Mutating a nanobody against a Nocardiopsis RNA 2',3'-cyclic phosphodiesterase

The binding site on this RNA 2',3'-cyclic phosphodiesterase from Nocardiopsis poses a mixed chemical problem. Exposed phenylalanines, valines and prolines lie among many arginines and a few glutamates, so a binder must cover nonpolar surface while accommodating the charges around it. All structures and binding effects described here come from computation, and none is an experimental measurement.

Target sequence: MRLFIAVDPPEDVLDEVQAAVAGVRRNGDGLRWSGRRDWHITLHFLGEVGERRRPGLEAAFAAEAARHGAPHIAVRGAGTFPGDDTRAVVLWAGVEGGTAALGRLAGGLRRTARRCGERVERRPYVPHLTLARSRTPVDLADTRTALAGLATPFWHVEEIHLMESRPGAGEDRYRTVATWPLGPNWPGLHTRPRHSATPGSTSP

Starting nanobody: EVQLQASGGGLVQAGGSLRLSCAASRSLSDFIFMGWYRQAPGKQRELVASISSEGITSYPDSVKGRFAISRDNAENTVYLQMNSLKPEDTAVYYCNTLDELPSSFWGQGTQVTVSS

Co-folded model of the target and the binder:
Amino acid sequence: MRLFIAVDPPEDVLDEVQAAVAGVRRNGDGLRWSGRRDWHITLHFLGEVGERRRPGLEAAFAAEAARHGAPHIAVRGAGTFPGDDTRAVVLWAGVEGGTAALGRLAGGLRRTARRCGERVERRPYVPHLTLARSRTPVDLADTRTALAGLATPFWHVEEIHLMESRPGAGEDRYRTVATWPLGPNWPGLHTRPRHSATPGSTSP
Amino acid sequence: EVQLQASGGGLVQAGGSLRLSCAASRSLSDFIFMGWYRQAPGKQRELVASISSEGITSYPDSVKGRFAISRDNAENTVYLQMNSLKPEDTAVYYCNTLDELPSSFWGQGTQVTVSS
Repeated sequence: MRLFIAVDPPEDVLDEVQAAVAGVRRNGDGLRWSGRRDWHITLHFLGEVGERRRPGLEAAFAAEAARHGAPHIAVRGAGTFPGDDTRAVVLWAGVEGGTAALGRLAGGLRRTARRCGERVERRPYVPHLTLARSRTPVDLADTRTALAGLATPFWHVEEIHLMESRPGAGEDRYRTVATWPLGPNWPGLHTRPRHSATPGSTSP
Repeated sequence: EVQLQASGGGLVQAGGSLRLSCAASRSLSDFIFMGWYRQAPGKQRELVASISSEGITSYPDSVKGRFAISRDNAENTVYLQMNSLKPEDTAVYYCNTLDELPSSFWGQGTQVTVSS
């Protein structure tokens, strides 16, 4: 299974993102726009994970999640990958607020994966919400600029999701496999684990 | 960690050809975008070739018909064939990939010098 760990924004945040996207999206613009049900903020990408390894990984990630308080974040502005917005293949919405806490959570999940024997990329964590993709580089400068004013309500990230990526599966592109609560918002205190690893599956 | 190793640069006479190689430490099927960029002194880095996971290629007009990007999935390598080279093609060439996250990975540059 191709797996990743992500944040799902709440409905009021998704409403603001949807309104902003509706203002810039055009038929025939050459973009493959993500649907609202597919919008997420990735924390860590695992890649291909065998079924035999999954329960051990899920238990370790559940324990790591419980060590982090809920980051307080909002979706803000837009950018591209690569960074030259005149020749880009991804349009994304940015993240503001508690990005240091979100980065520590992503880093903790990355280190947990490495301790469990997973291959781990070394790179800066850039939190974002993918809005659209292109198979060839396109000029996204006007679209990115039109989204520069995107600003959603803040929310507390109270849980994270293990997701399956199923490219080409249409409306079943992303499937929740497990959901883990984050811990209380304790600044720098040690939190004793209070619960066993969750069995870690959630049916779509 | 993704490592990209670019090679094949050098000195060539105008009208000549070079082939650049970019070897990846992961399967190329993990990337949604693979591209070659170049940067001449005092200029911005520019995209000169790209290839998608489906094999769709794209080129700016300045190199179209002269440059060809290709890949070898068995060798995890992306190539840039550069033909009919001009002094204006003199630059440091970089390979870049994006995965599905996406995350961007850059190789080391390789110098291409085209003499008149």

Residues are numbered sequentially along each chain, without an antibody numbering scheme. At the start, the binder's CDR3 lies across target F45, F81 and V90, its CDR2 meets target R135 to P137, and its CDR1 forms salt bridges with target R2 and E121. Each step applies two binder mutations to the best design so far and is compared with that design.

The first step, L98Q/P102A, makes predicted binding much weaker. In the starting CDR3, L98 rests against target F81 and P82, and P102 against target F81, V90 and H128. The variant has no reliable pose, plausibly because a polar amide and a small methyl group together cover this nonpolar patch poorly.

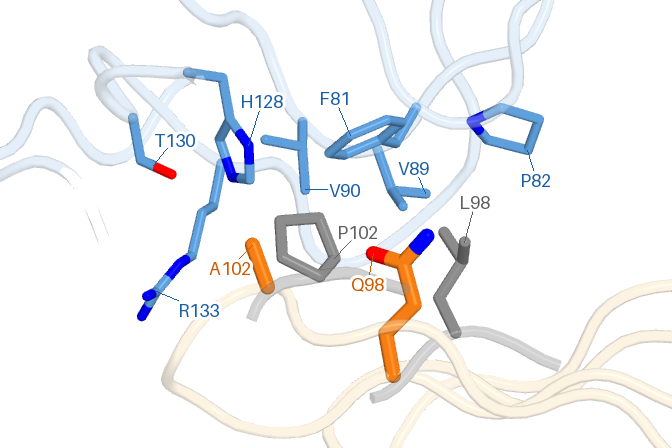
L98Q/P102A near target F81, P82, V90 and H128, with old side chains in gray, new ones in orange and target residues in blue. Throughout, dashed lines are the polar contacts of just the one model drawn; the text follows the consensus of the predictions, so the two can differ.

S52R/S103A is expected to reduce affinity sharply, and the binder cannot be placed with confidence. Binder S103 loses the hydroxyl available for its hydrogen bond to target R123. Binder S52, which only grazes target R135, becomes a long cation beside another cation. Either change could be responsible.

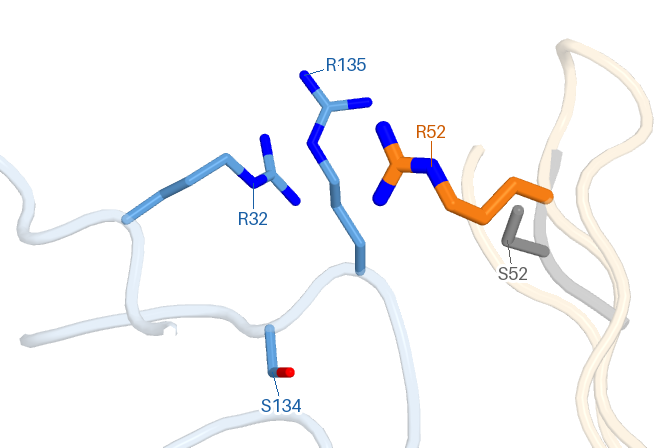
S52R near target R32, S134 and R135.

With E54D/P102L, predicted binding is essentially unchanged. The shorter acid in CDR2 keeps the salt bridge to target R135, and leucine covers the same target F81, V90 and H128 as proline. Backbone hydrogen bonds from binder E100 and L101 disappear at no evident net cost. The starting design is retained.

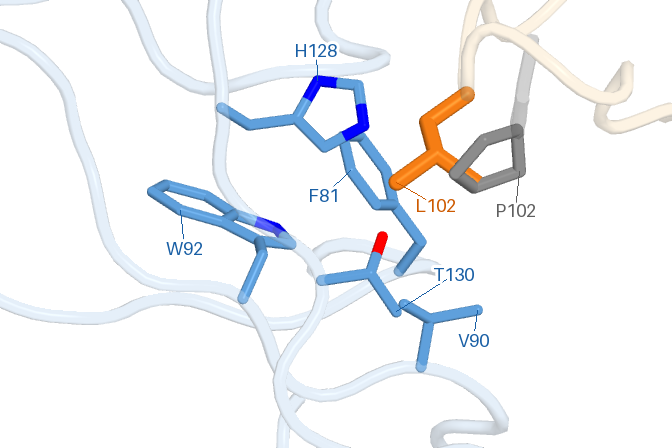
P102L near target F81, V90 and H128.

P102W/F105Q is predicted to be harmful and yields no dependable pose. Tryptophan may be too large for the spot by target F81 and V90 that accepts proline or leucine. Glutamine also removes the ring that binder F105 lays against target E121 and R123, so the cause is ambiguous.

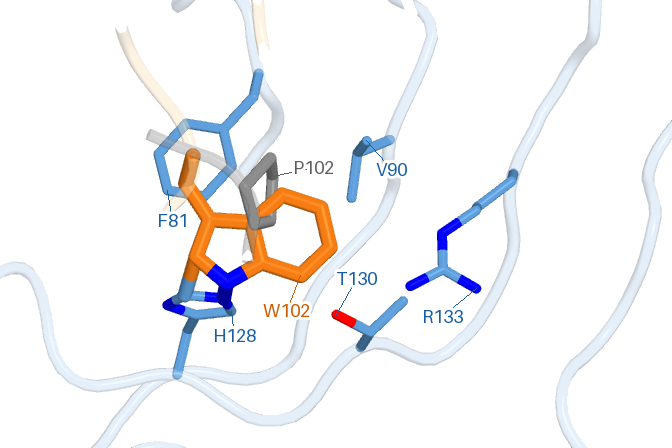
P102W near target F81, V90 and H128.

D30M/L101P gives stronger predicted binding, and the pose shifts. Binder residue 30 trades a salt bridge with target R2 for methionine contacts with target F45 and G47. Binder residue 101 leaves target T42 and F45 and, as proline, sits against target F81 and V126. It also loses its backbone hydrogen bond to target H128.

The neighbors rearrange as well: binder E100 switches its salt bridge from target R2 to R123, replacing that of binder D99, and binder L98 moves from target F81 to V89. The new nonpolar fit appears to outweigh the lost polar contacts. Both mutations are carried forward.

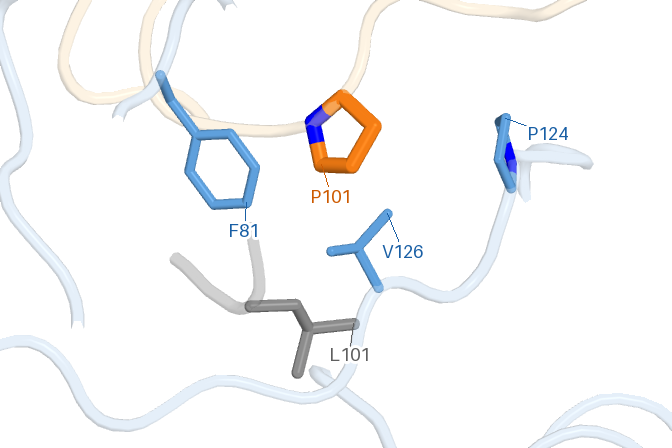
L101P near target F81, P124 and V126, with the old binder superimposed on the new pose.

M34L/S52N is expected to enhance affinity and joins the best design so far. Where binder S52 hardly reaches target R135, the longer asparagine forms a hydrogen bond to its backbone without adding positive charge. That bond is a plausible source of the gain. Binder residue 34 has no steady target contact in either form, although an indirect contribution remains possible.

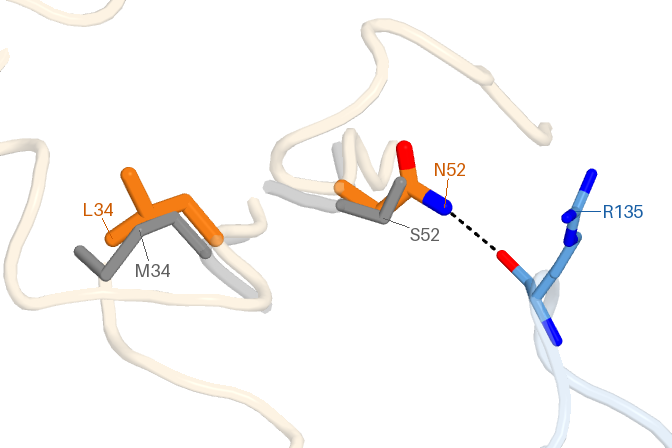
M34L/S52N with target R135.

After L98R/S104I, predicted binding is far weaker and the pose is uncertain. Arginine puts a charge where binder L98 meets nonpolar target P82 and V89, echoing the earlier polar replacement there. Binder S104 lies against target P124 and hydrogen-bonds to the backbone of target R122, a bond that an isoleucine side chain cannot make.

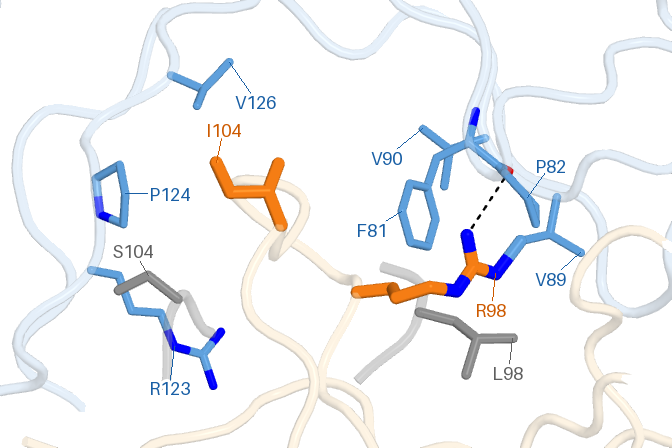
L98R/S104I near target P82, V89, R123 and P124.

R26K/S50D is predicted to be very harmful, with no well-defined complex. Lysine keeps the charge of binder R26, which pairs with target E121 close to the like charge of target R123, but has less reach. Aspartate puts a carboxylate where binder S50 touches target P137. Burying that charge against a proline ring may be the larger penalty.

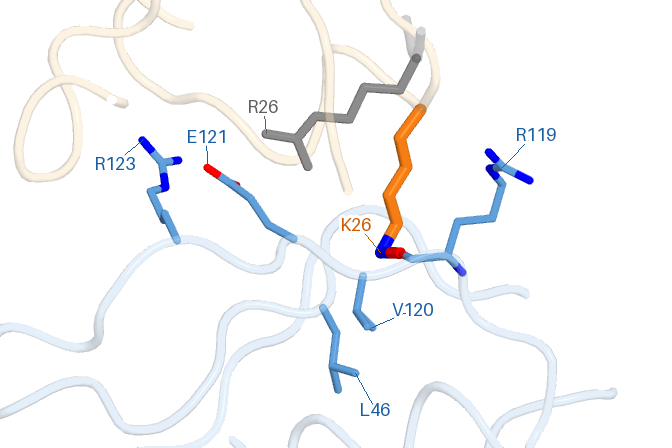
R26K near target R119, E121 and R123.

For S29F/P102I, predicted binding is stronger, and both mutations are kept. The old binder residues are peripheral in this pose, with S29 brushing target R2 and P102 brushing target R123 and P124, and neither replacement makes a steady contact. The gains appear elsewhere in CDR1: binder S27 hydrogen-bonds to the backbone of target R119, and binder F31 settles against target R2 and F45. Binder Q3 loses contact with target E121. An indirect effect on loop shape is plausible, but the contacts do not establish it.

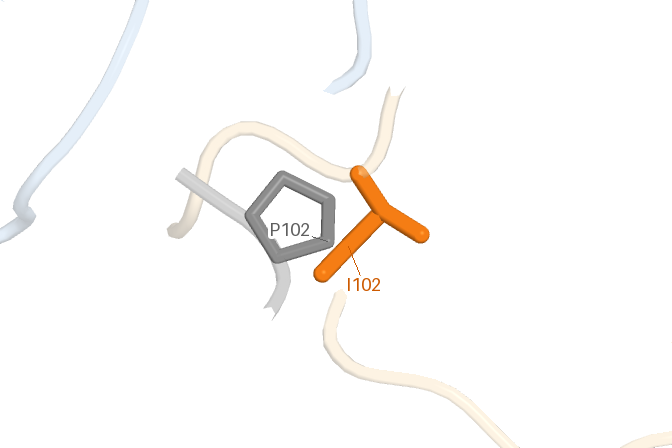
P102I, with no target residue near enough to be drawn.

F31Y/E100D is predicted to be helpful and becomes part of the best design so far. Both mutations preserve existing contacts: the ring at binder position 31 still lies over target R2, F45 and G47, and the acid at 100 still pairs with target R123. Binder S27 gains two hydrogen bonds to target E121, one involving backbone. The added hydroxyl or the shorter acid may seat the loops more closely, but their effects cannot be separated.

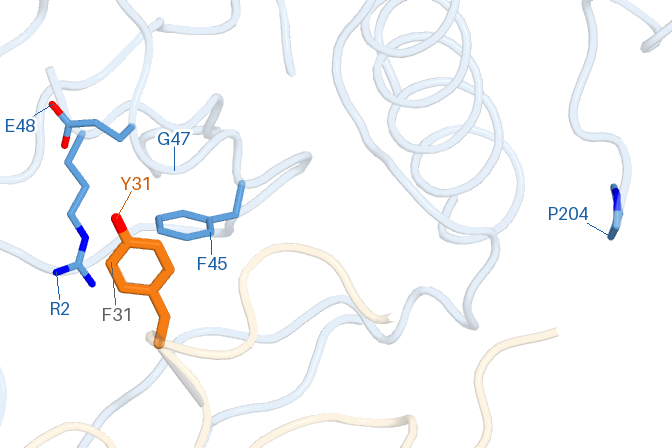
F31Y near target R2, F45, G47 and E48.

Y31F/P101L is expected to reduce affinity greatly, and the pose shifts. Leucine at binder position 101 returns to target F45, abandoning the target F81 and V126 contacts made by proline. The ring at binder position 31 loses its hold, and binder S27 loses hydrogen bonds to target R119 and E121. New contacts from binder F33 and N52 do not compensate. Since leucine meets F45 both here and at the start, it may compete with CDR1 for that surface.

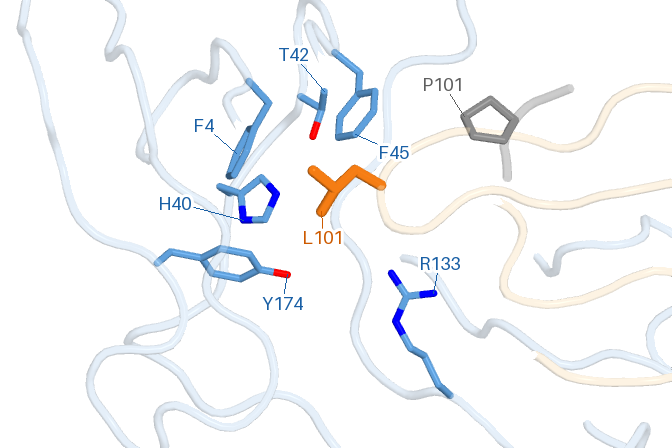
P101L near target T42 and F45, with the old binder superimposed on the new pose.

Predicted binding with F33W/D99F is much weaker, and no convincing pose emerges. Binder F33 already fits against target V89, R135 and T136, while binder D99 only skims target F81, V89 and V90. Enlarging both side chains near V89 probably crowds the center of the interface.

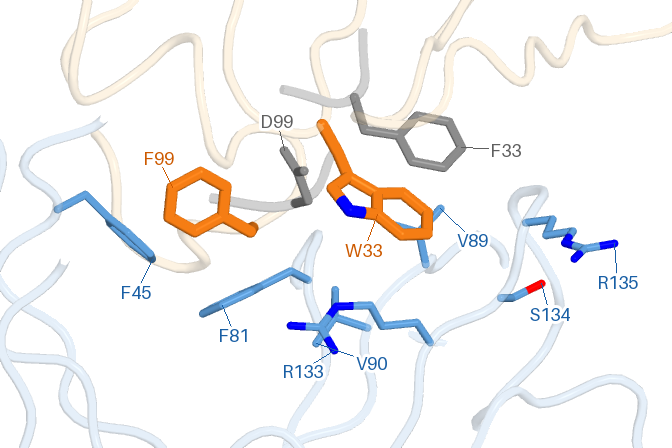
F33W/D99F near target F81, V89, V90 and R135.

L28N/T57I is predicted to be harmless, but offers no clear gain and is not kept. Asparagine retains the contact of binder L28 with target F45 but loses target L46, and binder residue 57 stays at the fringe of target T136. Binder Y31 gains a hydrogen bond to target E48 while binder S27 loses its bonds to target E121, changes that may roughly cancel.

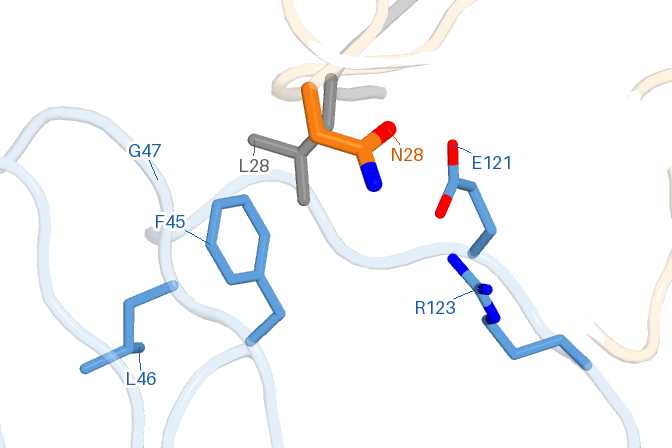
L28N near target F45, L46 and E121.

L28M/S50R leaves predicted binding far weaker and the binder's placement unresolved. Methionine is a mild replacement for binder L28 on target F45 and L46, a position that tolerated asparagine. Suspicion therefore falls on the arginine facing target P137. Charges of both signs at binder position 50 now accompany large predicted losses, suggesting a need for a small neutral residue.

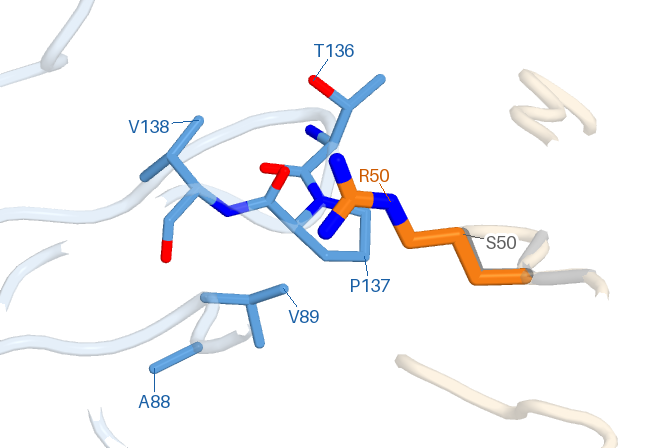
S50R near target V89, T136 and P137, with the variant superimposed on the earlier design's pose.

I56W/D100I is expected to reduce affinity. Tryptophan leans on target R135 just as binder I56 does, adding no new partner. Isoleucine at binder position 100 still touches target R123 but cannot balance its charge, and the lost salt bridge is a likely cost. Binder S27 also loses its packing against target R119 and its backbone bond to target E121.

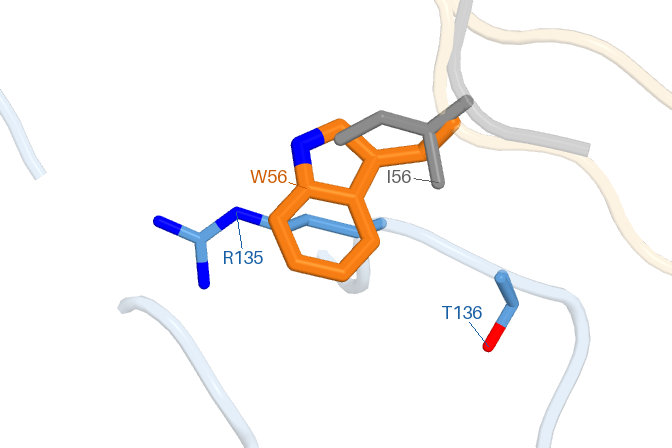
I56W near target R135 and T136.

F33W/N52Y is predicted to be strongly harmful, and the complex cannot be modelled reliably. Binder N52 by now has only a glancing contact with target R135, and tyrosine adds bulk there, next to the enlarged ring at 33. Both variants containing F33W lose a defined pose, consistent with limited room between target V89, R135 and T136, although neither tests it alone.

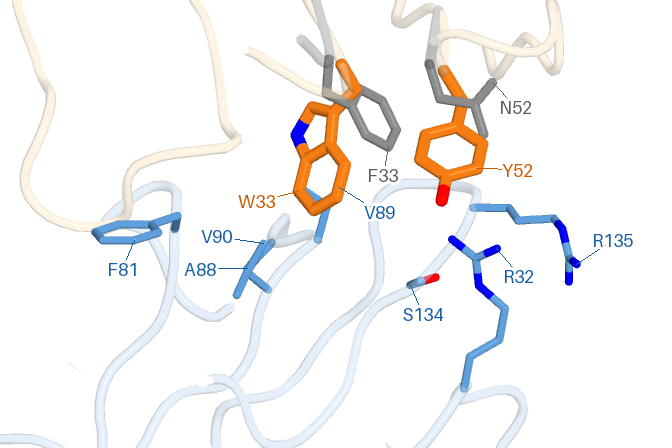
F33W/N52Y near target V89, S134 and R135, with the variant superimposed on the earlier design's pose.

With Y31F/E54D, predicted binding is weaker. Binder E54 bridges target R32 and R135, whereas aspartate holds neither. It reaches R135 in the starting pose, so it seems too short only in the present one. Phenylalanine keeps the contacts of binder Y31 with target R2, F45 and G47, but binder S27 again loses its backbone bond to target E121, hinting that tyrosine helps position CDR1.

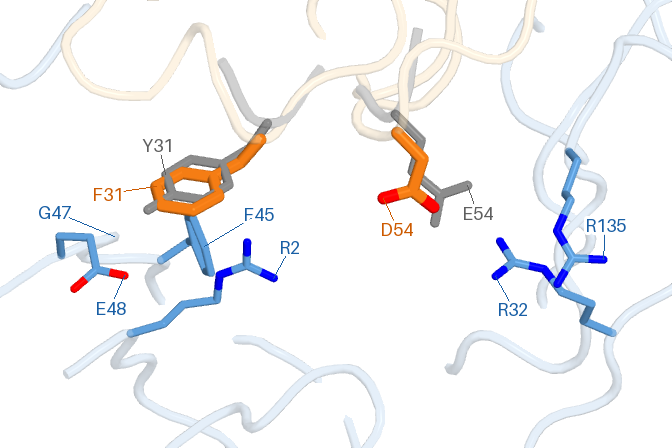
Y31F/E54D near target R2, R32, F45 and R135.

The best design overall is the one reached at the F31Y/E100D step, carrying S29F/D30M/F31Y/M34L/S52N/E100D/L101P/P102I. Its predicted binding is much stronger than that of the starting nanobody, and its interface is modelled with confidence.

Final nanobody: EVQLQASGGGLVQAGGSLRLSCAASRSLFMYIFLGWYRQAPGKQRELVASINSEGITSYPDSVKGRFAISRDNAENTVYLQMNSLKPEDTAVYYCNTLDDPISSFWGQGTQVTVSS

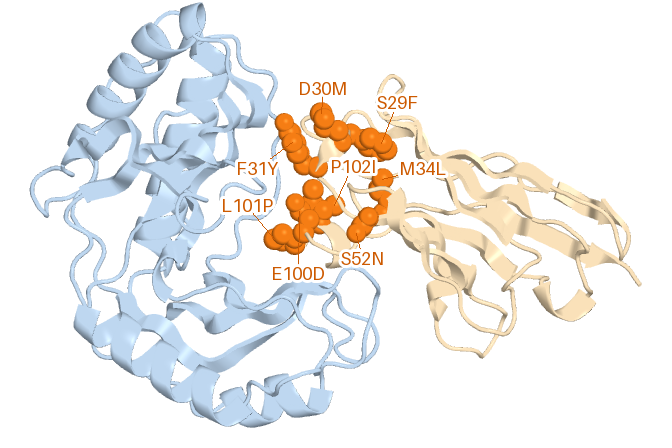
The final complex, with the target in pale blue, the binder in pale orange and side chains that differ from the start as orange spheres.

For this target, the predictions favor closely fitted nonpolar side chains on the exposed hydrophobic patches. Binder L98 covers target P82 and V89, P101 covers target F81 and V126, and F33 fits by target V89, R135 and T136. An aromatic residue at binder position 31, preferably tyrosine, covers target R2, F45 and G47. Around these, the predictions favor acids that reach the target's arginines, with binder D100 at R123 and E54 at R32 and R135, and a small polar residue, binder S27, bonded to target R119 and E121.

The predictions disfavor polar or charged residues at binder position 98, either charge at 50, tryptophan at 33, large residues at 52, a return to leucine at 101 and loss of the acid at 100. Because every mutation is tested as part of a pair, these preferences remain inferences, best supported where several variants agree.